Q: The target is a histidine kinase from Gluconacetobacter, possibly just one domain: MTDKTESNDAESSAGAHRTRRVLHDVRGLLSPAVLMADKLTTHPDPQVRDAAECILNAVEQAVGRLKDLVPQPEPG

The starting design is a 70-residue minibinder: DDDEIDEIVDRLVELARNGGSRERFPRAGRLYIELYRIAGEDEGLRKMLRRFRKRLDEESYRELLEEFLN

In silico complex, binder last:
């Protein structure tokens, strides 16, 4: 159903491990894509450069959304 | 692992040297660092930053640190 609650106290630690594993996998998937798009930002064709920029923008926004899943370790 | 980190470092060094793509250097650096940070790859992130320090000029490295610390 749509109710994805954290009703599992005993699984709180297990949930954190699953989230970290998923985020690790996402990094492994996105890093090559970012590297490829980054290489295209110096392409001689401006249409290719614009497409690469759109891809990098999209990944940048996706990473921003993923940061909401991870508590920041340092307050200052 | 180490191969990915080496590719990222090579790319950022290239961006920092290339006058036409110099503006993209802070954005690209932030993106790679954020990817490692959200994945919890603290050791990989430390390795990446150490390699940046060795291969980037001082101004570029400081600029990159500013993105990481924000």
């Amino acid at each position: 159903m749509t109710d994805k609650t954290e009703s599992n106290d005993a699984e709180s630690s297990a949930g954190a491990h699953r989230t970290r594993r998923v985020l690790h996998d996402v990094r492994g998937l996105l890093s090559p894509a970012v590297l490829m798009a980054d290489k295209l930002t110096t392409h001689p064709d401006p249409q290719v450069r614009d497409a690469a920029e759109c891809i990098l923008n999209a990944v940048e926004q996706a990473v921003g959304r993923l940061k909401d899943l991870v508590p920041q370790p340092e307050p200052g | 692992d180490d191969d990915e980190i080496d590719e990222i470092v090579d790319r950022l060094v290239e961006l920092a040297r290339n006058g036409g793509s110099r503006e993209r250097f802070p954005r690209a650096g932030r993106l790679y660092i954020e990817l490692y940070r959200i994945a919890g790859e603290d050791e990989g992130l430390r390795k990446m930053l150490r390699r940046f320090r060795k291969r980037l000029d001082e101004e570029s490295y400081r600029e990159l640190l500013e993105e990481f610390l924000n």

How does it sit?

A: Its second helix lies along the target's helices, with L31, Y32, L35 and I38 covering a hydrophobic strip that includes target V34, V63 and L66. Salt bridges surround them: binder R27 pairs with target E53 and E60, and binder E4 and E41 with the target's own R27. All structures and binding changes here are computed predictions, not laboratory measurements.

Q: Take binder edits R to S at position 30, Y to L at 36 and E to R at 41. R30 lies near the like-charged target K67, Y36 touches target R27, and E41 bonds to target H24 and R27. Is binding lost?

A: Yes, predicted binding declines, and no reliable pose emerges. R41 may repel target R27, though no edit is isolated.

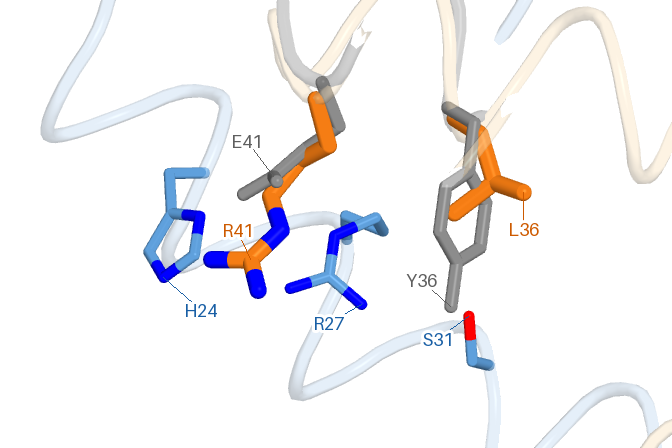
E41R and Y36L overlaid on the earlier pose near target H24 and R27, with old side chains gray, new ones orange and target residues blue. These views use one predicted model apiece and draw its polar contacts as dashes; only those that persist from model to model count as bonds in the text.

Q: S21 grazes target T42, and Y32 rests on target V34 and L35. How do S to M at position 21 and Y to Q at 32 affect complex formation?

A: It is predicted to be favoured, making this the best design so far. Q32 hydrogen-bonds to target S31, including its backbone, while M21 has no lasting contact. Glutamine's amide plausibly suits that polar spot.

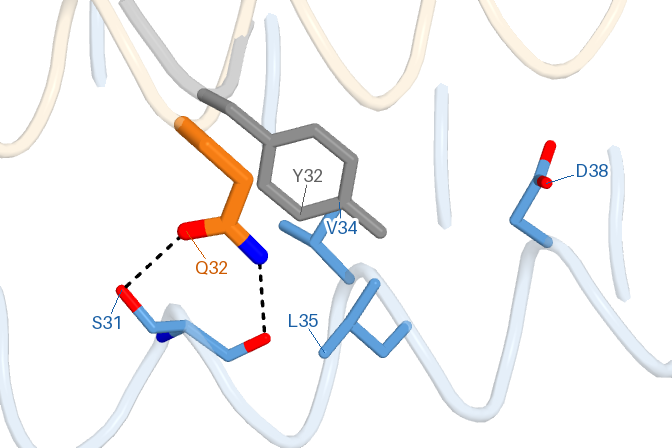
Y32Q beside target S31, V34 and L35.

Q: Building on that, are R to N at position 11, R to F at 27 and E to D at 34 harmful or helpful? R11 touches target L35, R27 bonds to target E53, N57 and E60, and E34 pairs with target K67.

A: Very harmful, by prediction, leaving the pose uncertain. Phenylalanine cannot replace arginine's salt bridges, a likely cost.

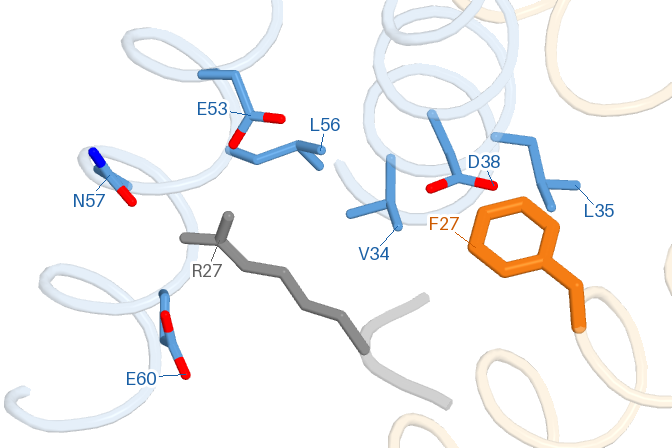
R27F overlaid on the earlier pose near target E53, N57 and E60.

Q: Weaker or stronger: M to K at position 21, R to N at 24 and Q to F at 32? M21 has no regular partner, R24 hydrogen-bonds to target T41, and Q32 to target S31.

A: Much weaker in the model, with no dependable placement. Losing those hydrogen bonds may be responsible.

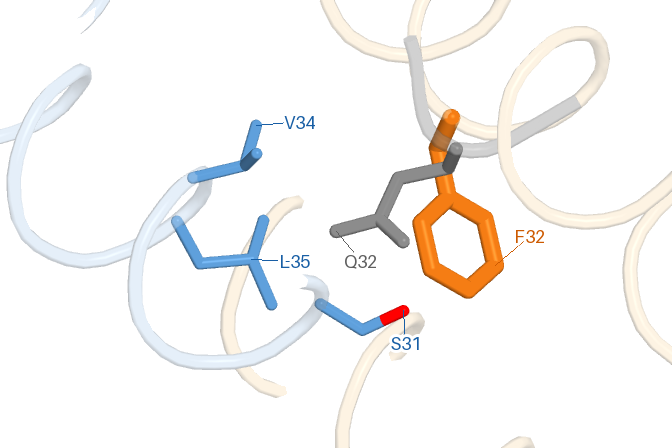
Q32F overlaid on the earlier pose near target S31, V34 and L35.

Q: E4 pairs with target R27, while D42 has no stable contact. Are E to Q at position 4 and D to F at 42 favourable or unfavourable?

A: Neither; the prediction looks neutral, and they are not kept. Q4 hydrogen-bonds to target R27, perhaps partly replacing the salt bridge, and F42 finds no partner.

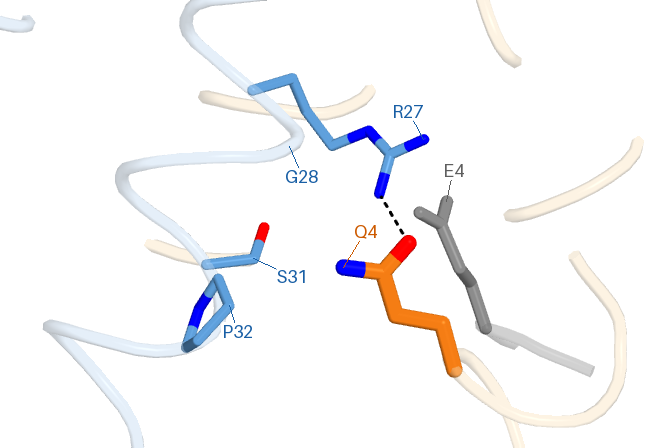
E4Q beside target R27 and S31.

Q: Would N to D at position 18 with D to F at 42 mature affinity? Neither old residue consistently touches the target.

A: Yes, predicted affinity rises, and both carry forward. Neither new residue engages the target. Elsewhere, M21 gains contact with target T41 and A28 loses its packing against target D38, which doesn't clearly explain the gain.

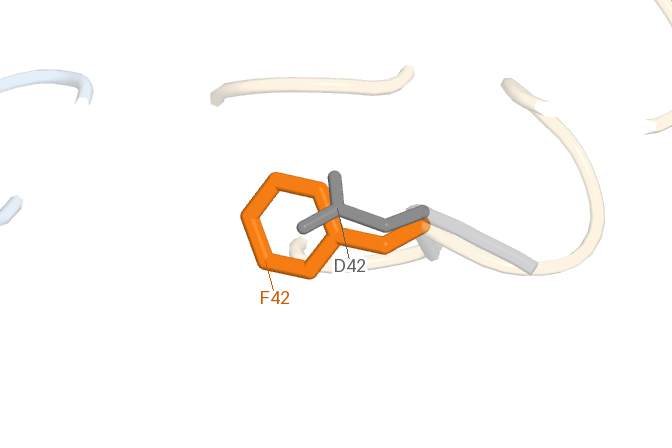
D42F, with no target residue close enough to draw.

Q: Is binding lost with L to P at position 12, E to W at 34 and E to Q at 41? L12 skims target D38, while E34 and E41 pair with target K67 and R27 respectively.

A: No, predicted binding is preserved, though the variant isn't adopted. P12 has no firm contact, W34 leans on target V63 and K67, and Q41 hydrogen-bonds to target R27. These contacts, plus a new bridge from R11 to target D38, may offset the lost charge pairs.

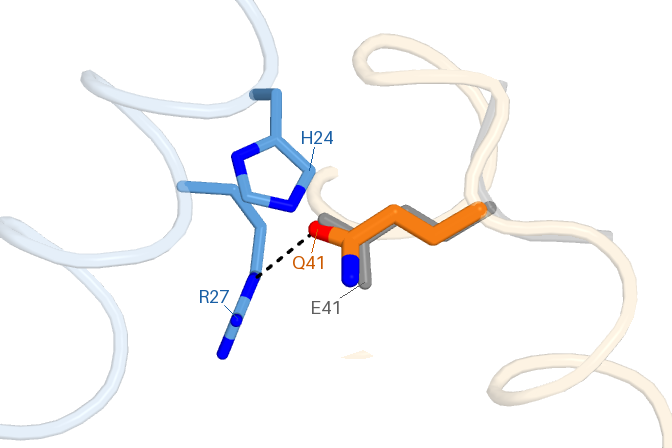
E41Q beside target H24 and R27.

Q: Predict the effect of R to Y at position 27, L to K at 31 and Q to H at 32. R27 bridges target E53 and E60, L31 nestles among target V34, V59 and V63, and Q32 bonds to target S31.

A: Complex formation is predicted to be strongly disfavoured, without a settled pose. Lysine would put charge into the hydrophobic strip, probably compounding the loss of arginine.

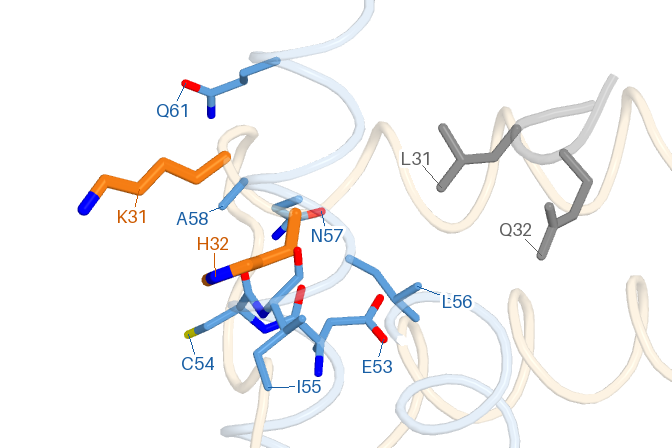
L31K and Q32H overlaid on the earlier pose, with target L56, N57 and A58.

Q: R24 contacts target T41 and E53, E34 pairs with target K67, and A39 sits against target R27. Do R to L at position 24, E to D at 34 and A to E at 39 harm or help?

A: They greatly harm the modelled complex, and its new contacts are uncertain. Leucine cannot form R24's salt bridge, and glutamate may crowd the space alanine fits.

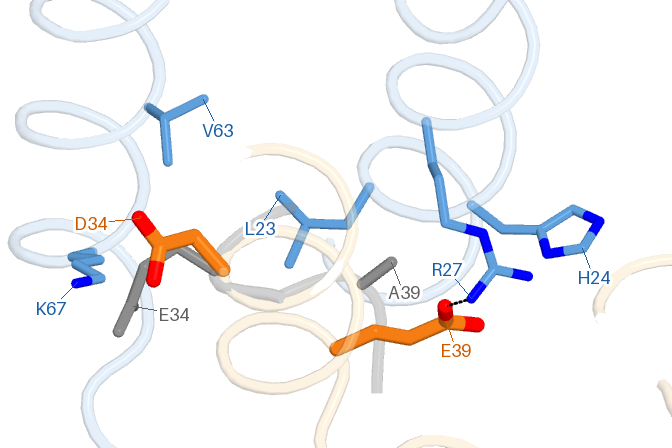
A39E and E34D with target L23, R27, V63 and K67.

Q: M21 touches target T41 and T42, and I38 meets target V63, L66 and K67. Weaker or stronger with M to H at position 21 and I to W at 38?

A: Far weaker, the prediction says, with no trustworthy arrangement. Tryptophan may be too bulky there, though losing methionine's packing could also matter.

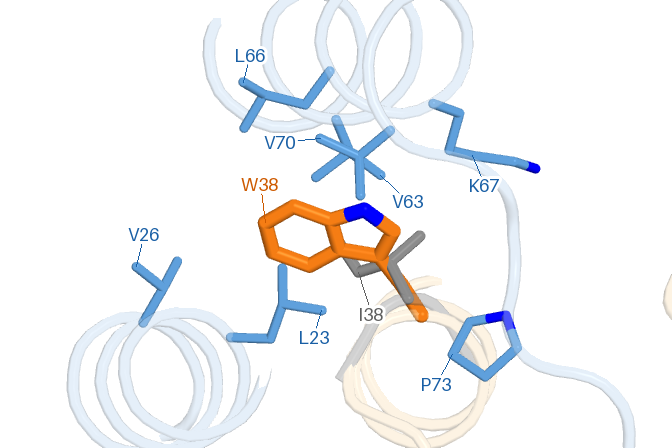
I38W among target V63, L66 and K67.

Q: Are R to K at position 27 and E to S at 41 favourable or unfavourable? R27 bonds to target E53, N57 and E60, and E41 to target H24 and R27.

A: Strongly unfavourable for predicted binding, with the pose unresolved. Lysine keeps the charge but may not span several partners as arginine does, and serine cannot form a salt bridge.

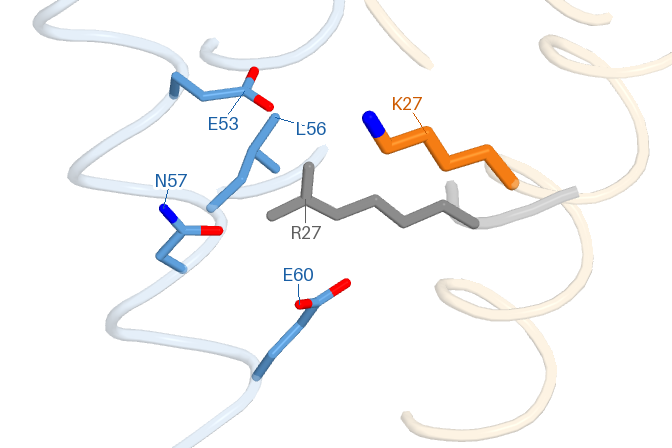
R27K overlaid on the earlier pose near target E53, N57 and E60.

Q: Would R to E at position 27 and R to P at 37 mature affinity? R27 holds those same partners, and R37 brushes target P73.

A: No, predicted affinity erodes sharply, and no clear pose remains. Glutamate probably repels the target's acids, while proline may disrupt the binder's main helix.

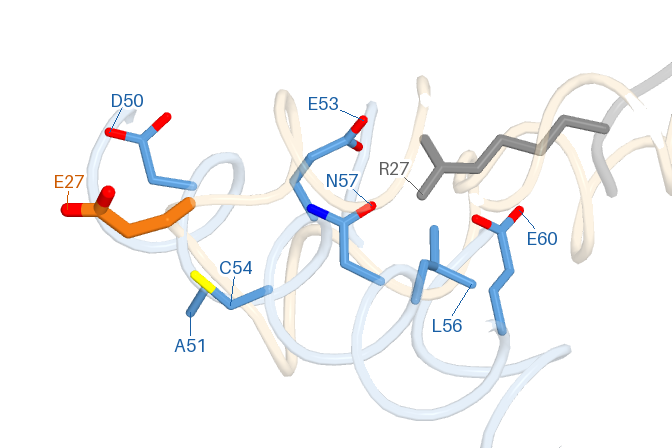
R27E overlaid on the earlier pose near target E53 and E60.

Q: Is binding lost with R to V at position 27 and Q to N at 32, where the old residues engage the target's acidic patch and its S31?

A: Yes, computed binding falls steeply, with no convincing placement. Valine cannot pair with acids, and the shorter asparagine may miss target S31.

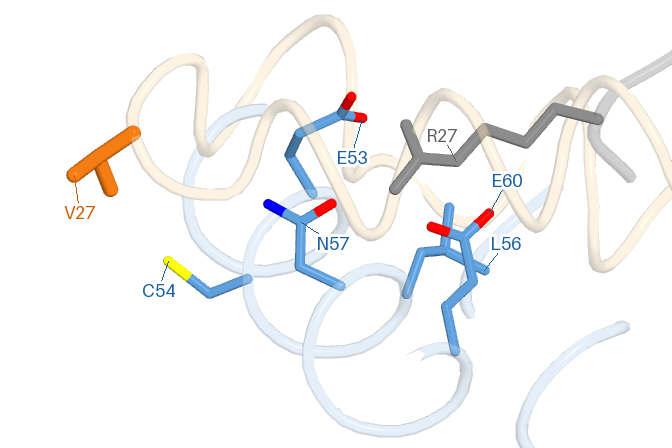
R27V overlaid on the earlier pose near target E53, L56 and E60.

Q: I8 grazes target S31 and L35, A28 just reaches target D38, and E34 pairs with target K67. Predict the outcome of I to V at position 8, A to I at 28 and E to D at 34.

A: Complex formation is predicted to be strongly favoured, giving a new best design so far. V8 stays marginal, I28 packs against target V34, D38 and L56, and D34 keeps the salt bridge while touching target V63. Isoleucine plausibly fills space that alanine leaves empty, but its contribution isn't isolated. D34 also appears in two much poorer variants, so a combination's result can't be assigned to each edit.

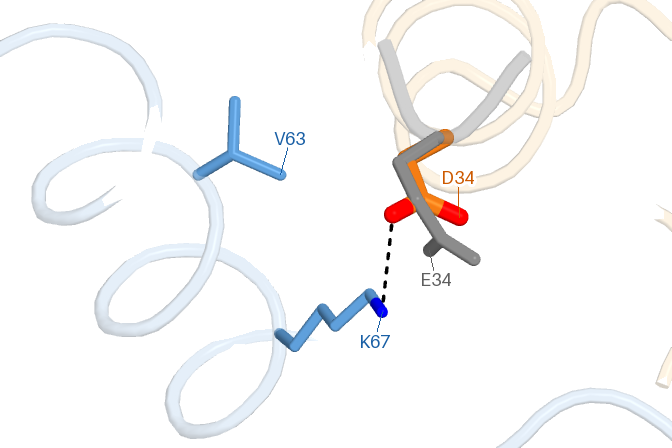
E34D beside target V63 and K67.

Q: From there, are E to Q at position 4 and E to A at 7 harmful or helpful? E4 bridges to target R27, and E7 rests on target L35.

A: Harmful, as modelled. Q4 hydrogen-bonds to target R27 and the backbone of target G28, while A7 hardly reaches target L35. Since Q4 appears in an earlier neutral variant, lost packing may contribute.

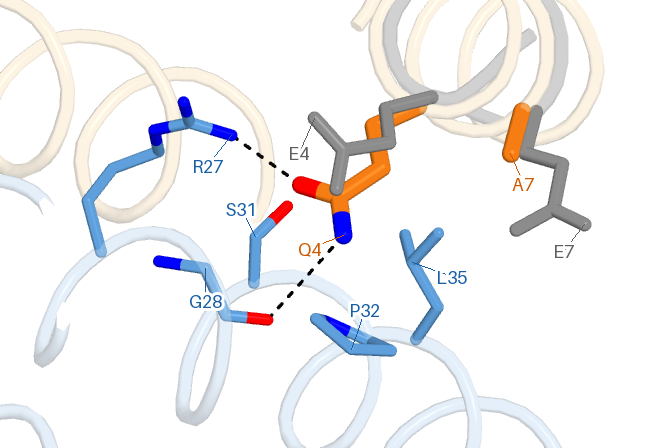
E4Q and E7A near target R27, G28 and L35.

Q: Weaker or stronger: E to Q at position 4 with I to V at 5? E4 has that same bridge, and I5 no persistent target contact.

A: Predicted to be much weaker. Q4 again trades the bridge for those hydrogen bonds, and V5 gains no contact. The contacts don't explain so large a drop.

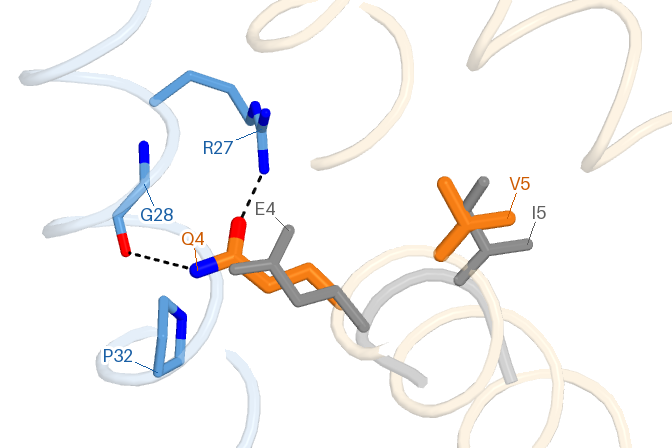
E4Q and I5V with target R27, G28 and P32.

Q: Which design is best overall?

A: The one carrying V8, D18, M21, I28, Q32, D34 and F42, predicted to bind far better than the start, with a confidently modelled interface: DDDEIDEVVDRLVELARDGGMRERFPRIGRLQIDLYRIAGEFEGLRKMLRRFRKRLDEESYRELLEEFLN

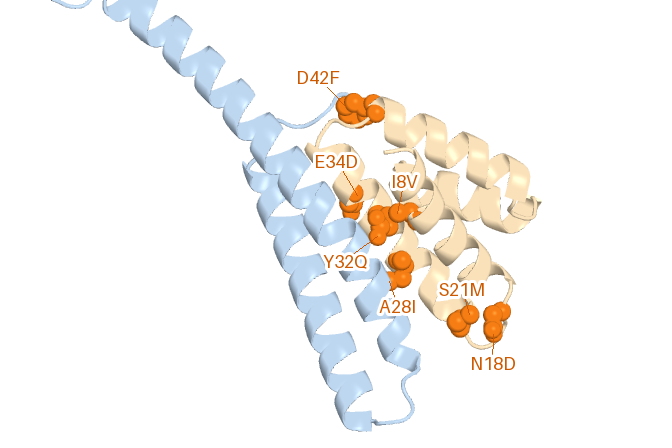
The final complex, target pale blue and binder pale orange, with side chains that differ from the start as orange spheres.

Q: What does this target want from a binder?

A: The predictions favour medium-sized hydrophobic side chains at binder positions 28, 31, 35 and 38, a small one at 39, and glutamine at 32 facing target S31. Around them, they favour complementary charges: arginine at 27 for target E53 and E60, arginines at 11 and 24 near target D38, and acids at 4 and 41 for target R27. Position 34 suits aspartate against target K67, though tryptophan appears tolerated.

They disfavour every variant replacing binder R27. Charge at 31, extra bulk at 38 or 39 and positive charge at 41 also look risky, although each of these lessons is inferred from combined edits.